A tyrosine, exposed on a strand among aspartates and glutamates, marked the site on the target, an inorganic diphosphatase from Bacillota. The binder was an antibody Fv. All structures and binding outcomes described here were computed rather than measured.

Target sequence: MKSYLGKTVDIRIDRPIGSTHPKYPGLSYPVNYGYIPNVLGGDGEELDVYLLGVNEPVTEYKGKIIGIAHREDDVEDKLVAASVDLTFTKEHIEQAIRFQEKYYKTTVEVLK

Starting antibody: VH: EVQLVESGGGLIQPGGSLRLSCAASGLKISSLDLHWVRQAPGKGLEWVSVLDDDGSTNYADSVKGRFTISRNNSKNTLYLQMNSLRAEDTAIYYCARELKYRFRSWGQGTLVTVSS VL: DIQMTQSPSSVSASVGDRVTITCRASQGIKDFLAWYQQKPGKAPQLLIYAADVLKSGVPPRFSGSGSGTDFTLTITSLQPEDFASYYCQQIDDSGIATFGGGTKVEIK

Here is the predicted structure of the unmutated complex.
């Protein structure tokens, strides 16, 4: 996970702003949420990514990894991306992803 | 990476029953969305059934009421119980793992032949 | 259920040819469309997902396009190993999957 910090990646958005989780319809996405195609974590799933600073629904985006949401009580961490020109404080990242991360024991690591 | 190995196929008479197994390795089966997909000789792919990680199931109309998908988490194994078998159930049965609307991992299949 | 209509059912082609296969969904499926290659006696193998994303290791002569209801798989310079059957597929939010009828690509 840490090897992704500062890298620019191609993101496919499968949960755009305004969408709901297919299994948990009470979970709405206020930010674009997706994954890095063809990049598998140790759990055999593609790495999930929050896309911050893009305030309209999109289907794909080329973004820079600016943080990691470390989930203590889940099988994998989540990445946080933004446009290459944007940076976010740890607090801003925490607030932006809280809608989903509030259900986990999450700590945020930011790009220094 | 998930690896899937099917077993339990064979020759059975119409009206008989058979249980297929799909042994998973690399990940806990309870975290996977797993499907059965079949292919009759010389024909295309036909979806049969799904068991989601939350325990939800669905079946193709052609097998509904006759087939039951299930799992044993401690054995890391998916099952397909097939009852009231018919000649049209003759096929290679594949176990497949769904990841975000596609089948990323497939087993090699097990042949079921339903014939008098 | 969503029906997937795939055409053509077969193609006779030579090495180096361009082959185009189409798939139409009976209702919109966004870009949640996958393509598979199947060689005789083998399990299907994922080629393309999300309509246009090549699975890692798939040669760049394969490409996918489309969204909504109309999708295309293209092989731009057919190679001997590409003679196989191809299937499109969708899975809905209930986990119900449907496949196209398949396209057999044969050597001319």
């Amino acid at each position: 996970m840490k090897s992704y910090l500062g890298k620019t990646v191609d993101i496919r958005i499968d949960r755009p702003i305004g969408s709901t989780h297919p299994k948990y319809p009470g979970l709405s996405y206020p930010v674009n949420y997706g994954y890095i195609p063809n990049v598998l974590g140790g759990d055999g799933e593609e790495l999930d990514v929050y896309l911050l600073g893009v305030n309209e629904p999109v289907t794909e985006y080329k973004g820079k990894i600016i943080g990691i949401a470390h989930r203590e009580d889940d099988v994998e961490d989540k990445l946080v991306a933004a446009s290459v020109d944007l940076t976010f404080t740890k607090e801003h990242i925490e607030q932006a992803i809280r809608f989903q991360e509030k259900y986990y024991k999450t700590t945020v690591e930011v790009l220094k | 990476e998930v690896q899937l190995v099917e077993s339990g196929g064979g020759l059975i008479q119409p009206g008989g029953s058979l249980r297929l197994s799909c042994a998973a390795s690399g990940l806990k089966i309870s975290s996977l969305d797993l499907h059965w997909v079949r292919q009759a000789p010389g024909k295309g792919l036909e979806w049969v059934s799904v068991l989601d990680d939350d325990g939800s199931t669905n079946y193709a109309d052609s097998v509904k009421g006759r087939f039951t998908i299930s799992r044993n988490n401690s054995k890391n194994t998916l099952y397909l119980q097939m009852n009231s078998l018919r000649a049209e159930d003759t096929a290679i049965y594949y176990c497949a793992r769904e990841l975000k609307y596609r089948f990323r991992s497939w087993g090699q299949g097990t042949l079921v032949t339903v014939s008098s | 259920d969503i029906q997937m209509t795939q055409s053509p059912s077969s193609v006779s082609a030579s090495v180096g040819d361009r082959v185009t296969i189409t798939c139409r969904a009976s209702q919109g499926i966004k870009d949640f469309l996958a393509w598979y290659q199947q060689k005789p006696g083998k399990a299907p193998q994922l080629l393309i997902y999300a309509a246009d994303v090549l699975k890692s290791g798939v040669p760049p002569r394969f490409s996918g396009s489309g969204s909504g209801t109309d999708f295309t798989l293209t092989i731009t310079s057919l190679q001997p190993e590409d003679f196989a059957s191809y299937y499109c597929q969708q899975i809905d939010d209930s986990g119900i999957a449907t496949f196209g009828g398949g396209t057999k690509v044969e050597i001319k």

Numbering is sequential along each chain. Antibody residues carry H: for heavy or L: for light, and target residues have no prefix. The tyrosine, Y35, lay near the acidic D14, D43, E45, E46 and D48, which were met largely by CDR-H3. The other heavy-chain loops reached K23, while the light chain met R12 and N38. Each design was made from the current lead, initially the starting antibody, and compared with it.

## Design 1

H:L99I with L:Y49W was far less likely to bind, by the model. In CDR-H3, H:L99 had rested against E45. The framework residue L:Y49 had lain against Y35, N38 and E46 and hydrogen-bonded to the last two. Tryptophan is bulkier and lacks the hydroxyl, so it may have disrupted that network, but no reliable placement emerged to confirm this.

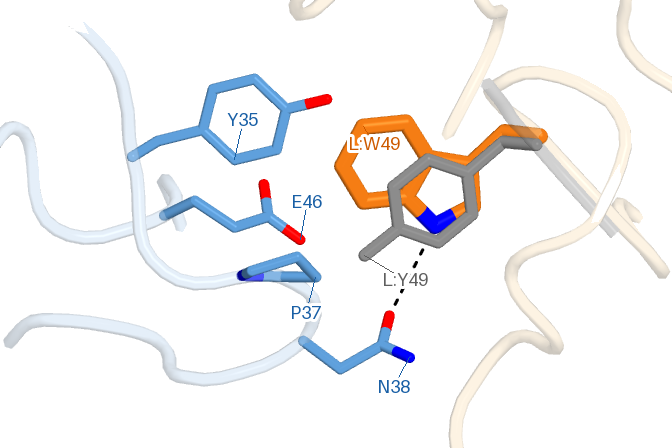
L:Y49W beside Y35, P37, N38 and E46, with the old side chain gray, the new one orange and target residues blue. Throughout, dashed lines are the polar contacts of just the one model drawn; some don't hold up in repeat predictions, and the text doesn't count them.

## Design 2

H:L99W and L:K55R made predicted binding far more likely, and this design became the current lead. Where leucine had reached only E45, H:W99 spread across Y35, E45 and E46. H:R97 gained a salt bridge and a hydrogen bond to D43, while H:R104 lost contact with L40. In CDR-L2, position L:55 only grazed N38 before and after. The broad indole ring was therefore the more plausible contributor, although neither edit was tested alone.

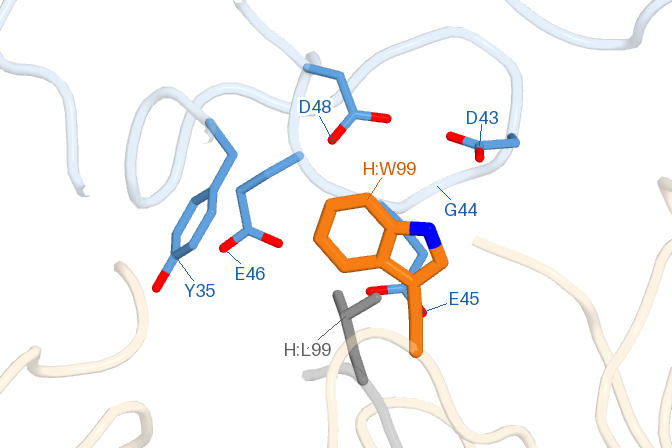
H:L99W among Y35, D43, G44, E45, E46 and D48.

## Design 3

With H:L27D and L:Y49H, the modelled likelihood of binding fell sharply, and no dependable complex was obtained. H:L27, in CDR-H1, had rested on D43, where an aspartate would bring like charges together. The shorter histidine might also have failed to span N38 and E46 as L:Y49 did.

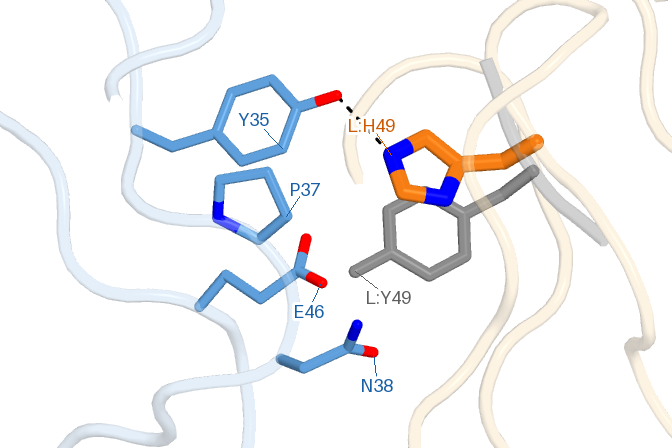
L:Y49H near Y35, P37, N38 and E46.

## Design 4

The model rated H:W99R with H:R102E much less likely to bind. H:R99 formed salt bridges with D48 and E76 and a hydrogen bond to the E46 backbone, but gave up the contact with Y35. H:R102 had lain against Y35 and paired with E46, whereas glutamate placed a negative charge beside that acid. Repulsion and lost packing probably outweighed the new bonds.

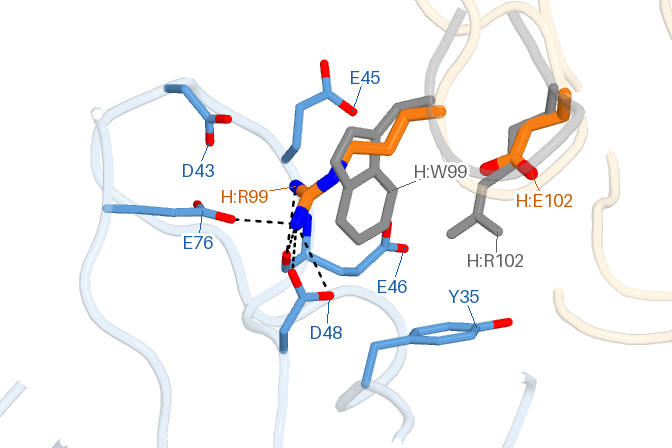
H:W99R and H:R102E with Y35, D43, E45, E46, D48 and E76.

## Design 5

H:L27E combined with L:L54H also left predicted binding far less likely, with no trustworthy pose. L:L54, in CDR-L2, had bonded to N38 through its backbone, which histidine could in principle retain. A second acid at H:27 was consistent with repulsion from D43, though the two edits could not be separated.

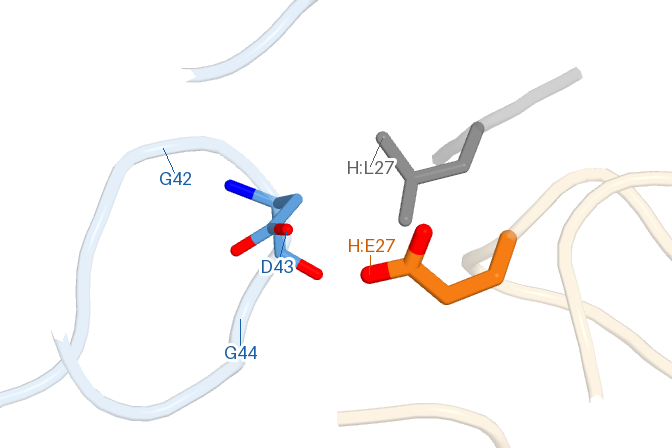
H:L27E near G42, D43 and G44.

## Design 6

Introducing H:R104Y and L:D31W greatly reduced the computed chance of binding. H:R104, in CDR-H3, had formed salt bridges with E45 and E46, and L:D31, in CDR-L1, had paired with R12. Neutral aromatic rings could replace neither pairing, which may explain why the model could not place the antibody reliably.

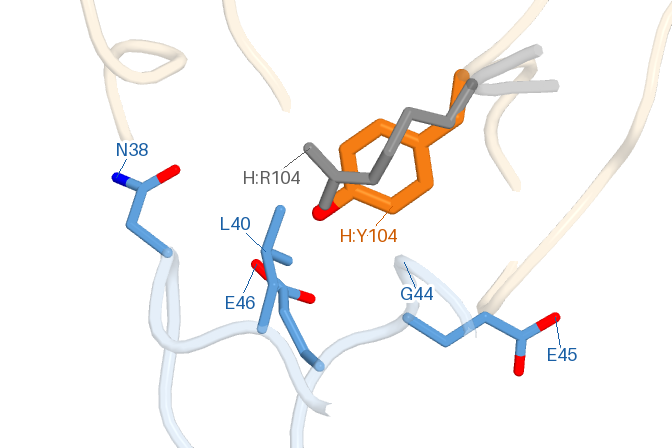
H:R104Y with N38, L40, G44, E45 and E46.

## Design 7

H:S31K plus H:D54N was about as likely to bind as the current lead, by the model, and was not retained. The CDR-H1 serine had made no persistent contact, and lysine only brushed D74. In CDR-H2, H:D54 had rested against K23, while asparagine contacted and hydrogen-bonded to Y24 instead. Both positions appeared peripheral.

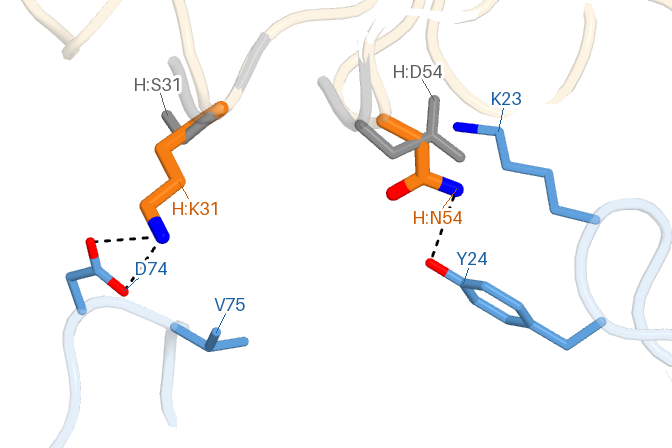
H:D54N and H:S31K near K23, Y24, D74 and V75.

## Design 8

H:W99R, now paired with L:R55Q, made binding less likely in the model. Arginine again reached D48 and the E46 backbone, but it lost Y35 and approached the like charge of K78. H:R97 lost its salt bridge with E45, and small gains at G42 and V75 evidently did not compensate. L:Q55 stayed marginal to N38. Together with design 4, this suggested that ring packing suited H:99 better than added charge.

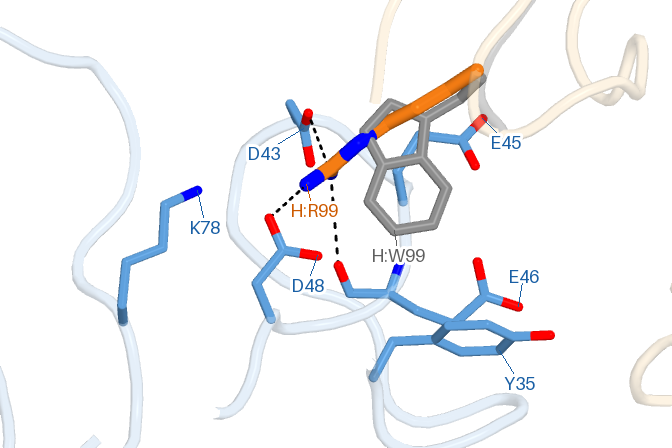
H:W99R among Y35, D43, E45, E46, D48 and K78.

## Design 9

For H:S31Y with H:R104E, the model found binding far less likely and gave no reliable structure. H:S31 had no lasting contact to lose, although a tyrosine might have crowded the interface. The charge reversal at H:104 was the stronger suspect, since it put an acid where arginine had paired with E45 and E46.

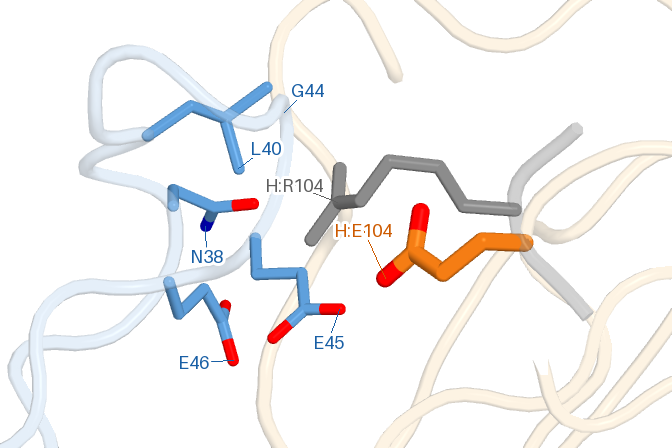
H:R104E with N38, L40, G44, E45 and E46.

## Design 10

The adjacent CDR-H3 edits H:K100F and H:Y101H brought a steep drop in the predicted likelihood of binding. H:K100 had lain against D14 and Y35 and formed salt bridges with D14 and D48, while H:Y101 had hydrogen-bonded to R15. The new pose was uncertain, but phenylalanine would have left those acids without their positive partner.

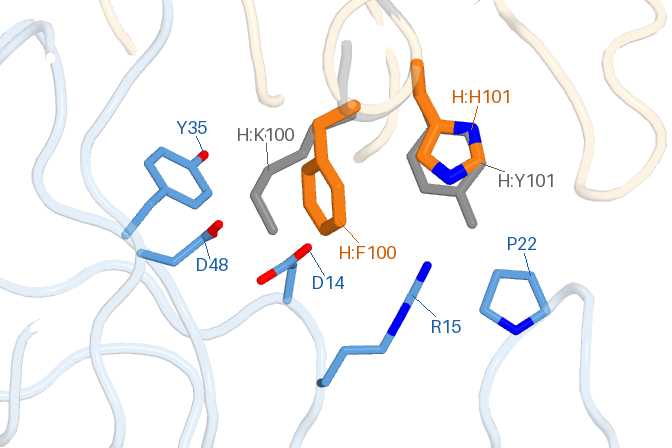
H:K100F and H:Y101H, laid onto the earlier design's pose, with D14, R15, P22, Y35 and D48.

## Design 11

H:S56N with H:Y101I was much less likely to bind, according to the model. Position H:56, in CDR-H2, had no stable contact in either form. Isoleucine lost the hydrogen bond to R15, and the neighbouring H:W99 and H:K100 lost packing against E46 and D14, respectively, although H:D54 gained a bond to Y24. The branched side chain may have unsettled CDR-H3, but these modest changes did not fully explain the fall.

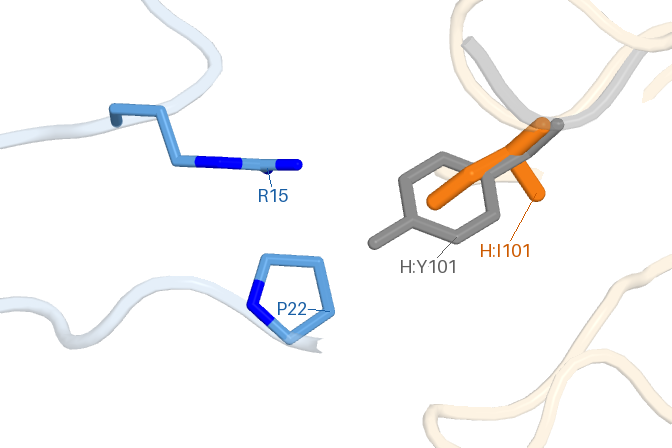
H:Y101I near R15 and P22.

## Design 12

H:R102V and L:A50K together made modelled binding far less likely, and the complex could not be placed with confidence. Valine could not reproduce the salt bridge from H:R102 to E46. In CDR-L2, L:A50 had hydrogen-bonded to R12 through its backbone, so lysine would have brought bulk and positive charge close to an arginine. Either could have been responsible.

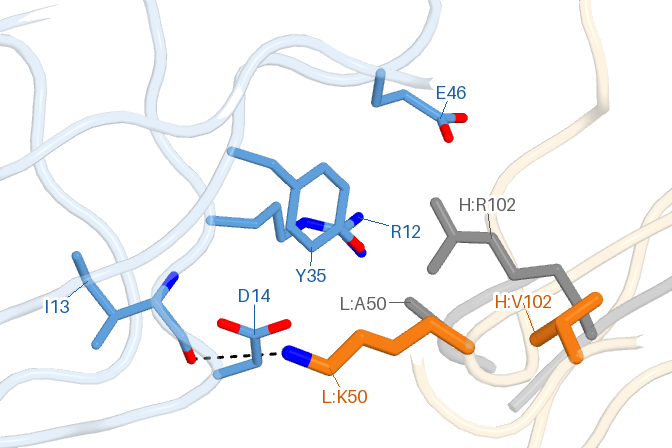
L:A50K and H:R102V with R12, I13, D14, Y35 and E46.

## Design 13

H:L27F with H:R97K was more likely to bind, by the model, and became the current lead. Phenylalanine rested against D43, as leucine had. In CDR-H3, H:K97 kept the hydrogen bond to the D43 backbone and the salt bridge with E45, but lost the one with D43. H:L32 gained contact with D43 and H:R104 regained L40, while L:F32 slipped away from D14. A closer fit around the acidic loop may have helped, though neither edit could be credited alone.

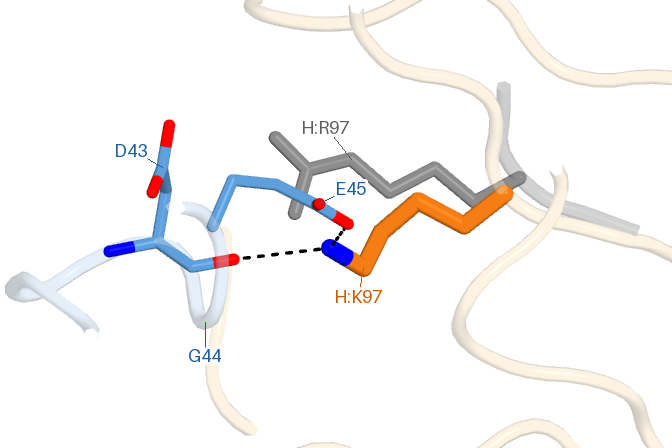
H:R97K beside D43, G44 and E45.

## Design 14

After H:R102Q and L:D52N, the predicted chance of binding was much lower. Glutamine left Y35 and only skimmed E46, the former partner of H:R102. In CDR-L2, L:N52 held R12 by a hydrogen bond where aspartate had formed a salt bridge. H:L32 also lost D43. Neutral amides thus appeared to be poor substitutes for charge at one or both positions.

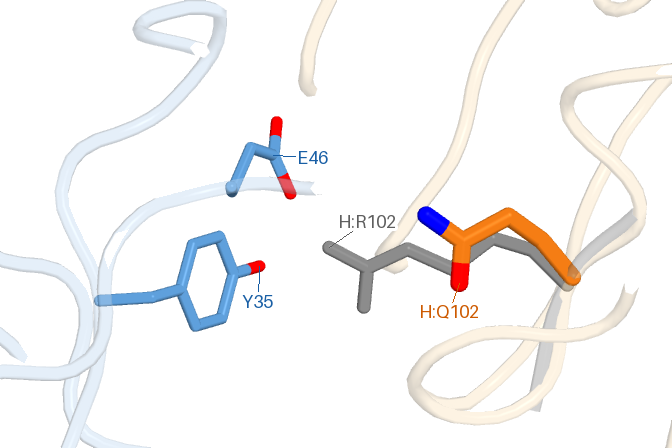
H:R102Q near Y35 and E46.

## Design 15

H:D54Y and L:S56H left the modelled likelihood of binding essentially unchanged, so the current lead stood. H:D54 had been only loosely in touch with K23 and Y24, whereas tyrosine lay against both and hydrogen-bonded to Y24. In CDR-L2, L:H56 kept the serine's packing and backbone bond to N38. As in design 7, contact with Y24 brought no evident benefit.

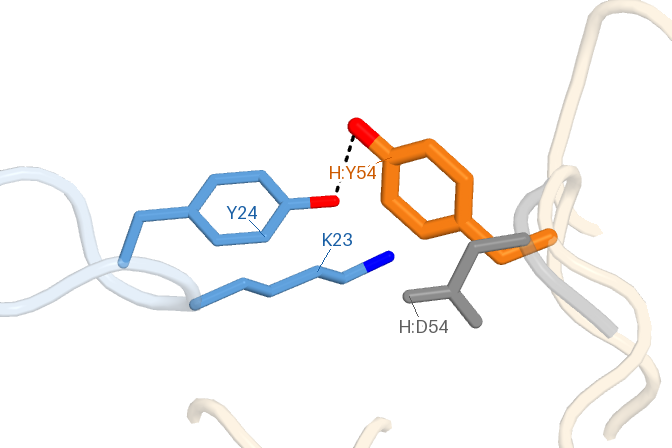
H:D54Y beside K23 and Y24.

## Design 16

The model judged H:D52Q with L:S56T neither more nor less likely to bind, and the edits were not kept. In CDR-H2, glutamine stayed against K23 but lost the salt bridge, a loss perhaps cushioned by H:D33 and H:D53, which paired with the same lysine in the current lead. L:T56 added a hydrogen bond to N38, and H:L32 lost D43. Small gains and losses may have cancelled.

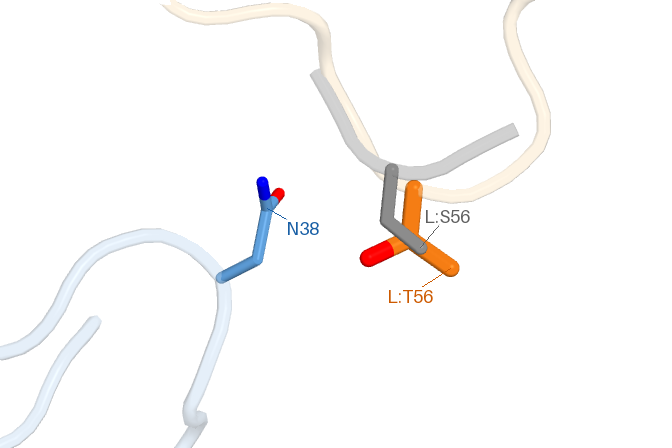
L:S56T beside N38.

## Design 17

H:Y101Q with L:F32R made no appreciable difference to the predicted chance of binding and was not adopted. Glutamine lost the hydrogen bond to R15. In CDR-L1, L:F32 had grazed D14 and R15, and arginine brought a like charge near R15. H:L32 again lost D43. The contacts did not explain this tolerance, but it suggested that losing the R15 bond was not by itself behind the fall in design 11.

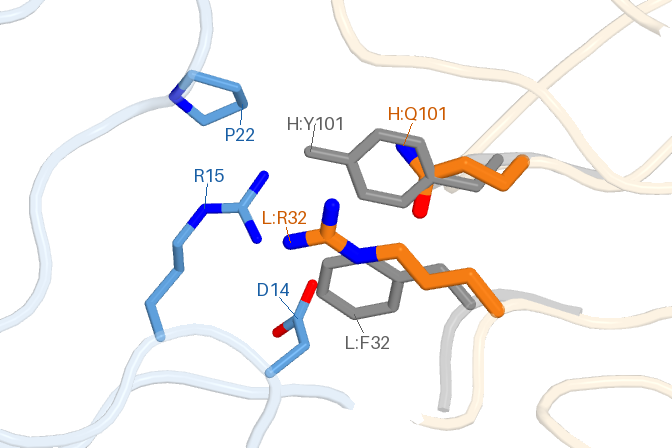
H:Y101Q and L:F32R with D14, R15 and P22.

## Preferences of the site

Design 13 was the best overall. It carried H:L27F, H:R97K, H:L99W and L:K55R, had a confidently modelled interface, and was far more likely to bind than the starting antibody, by the model.

Final antibody: VH: EVQLVESGGGLIQPGGSLRLSCAASGFKISSLDLHWVRQAPGKGLEWVSVLDDDGSTNYADSVKGRFTISRNNSKNTLYLQMNSLRAEDTAIYYCAKEWKYRFRSWGQGTLVTVSS VL: DIQMTQSPSSVSASVGDRVTITCRASQGIKDFLAWYQQKPGKAPQLLIYAADVLRSGVPPRFSGSGSGTDFTLTITSLQPEDFASYYCQQIDDSGIATFGGGTKVEIK

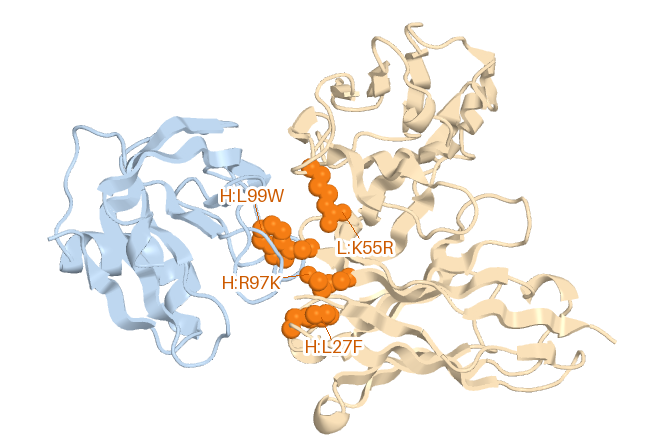
The final complex, with the target pale blue, the antibody pale orange and side chains that differ from the start as orange spheres.

Because every design paired two edits, preferences at single positions remained inferences. The predictions favored a basic CDR-H3 around one large aromatic residue. Tryptophan at H:99 covered Y35 and the adjacent acids, while H:K97 met E45, H:K100 met D14 and D48, H:R102 met E46, and H:R104 met both glutamates. A hydrophobic residue at H:27, phenylalanine in the best design, suited the contact with D43. On the light chain, the predictions favored keeping L:Y49 against Y35, N38 and E46, and keeping L:D31, L:D52 and a small L:A50 facing R12.

Aspartates surrounded K23, although H:D52 appeared replaceable. H:54 and L:56 tolerated varied side chains, and H:101 tolerated glutamine. The predictions argued against acids at H:27, H:102 or H:104, arginine in place of H:W99, other rings at L:49, and removal of the charges facing R12 or the acids around Y35.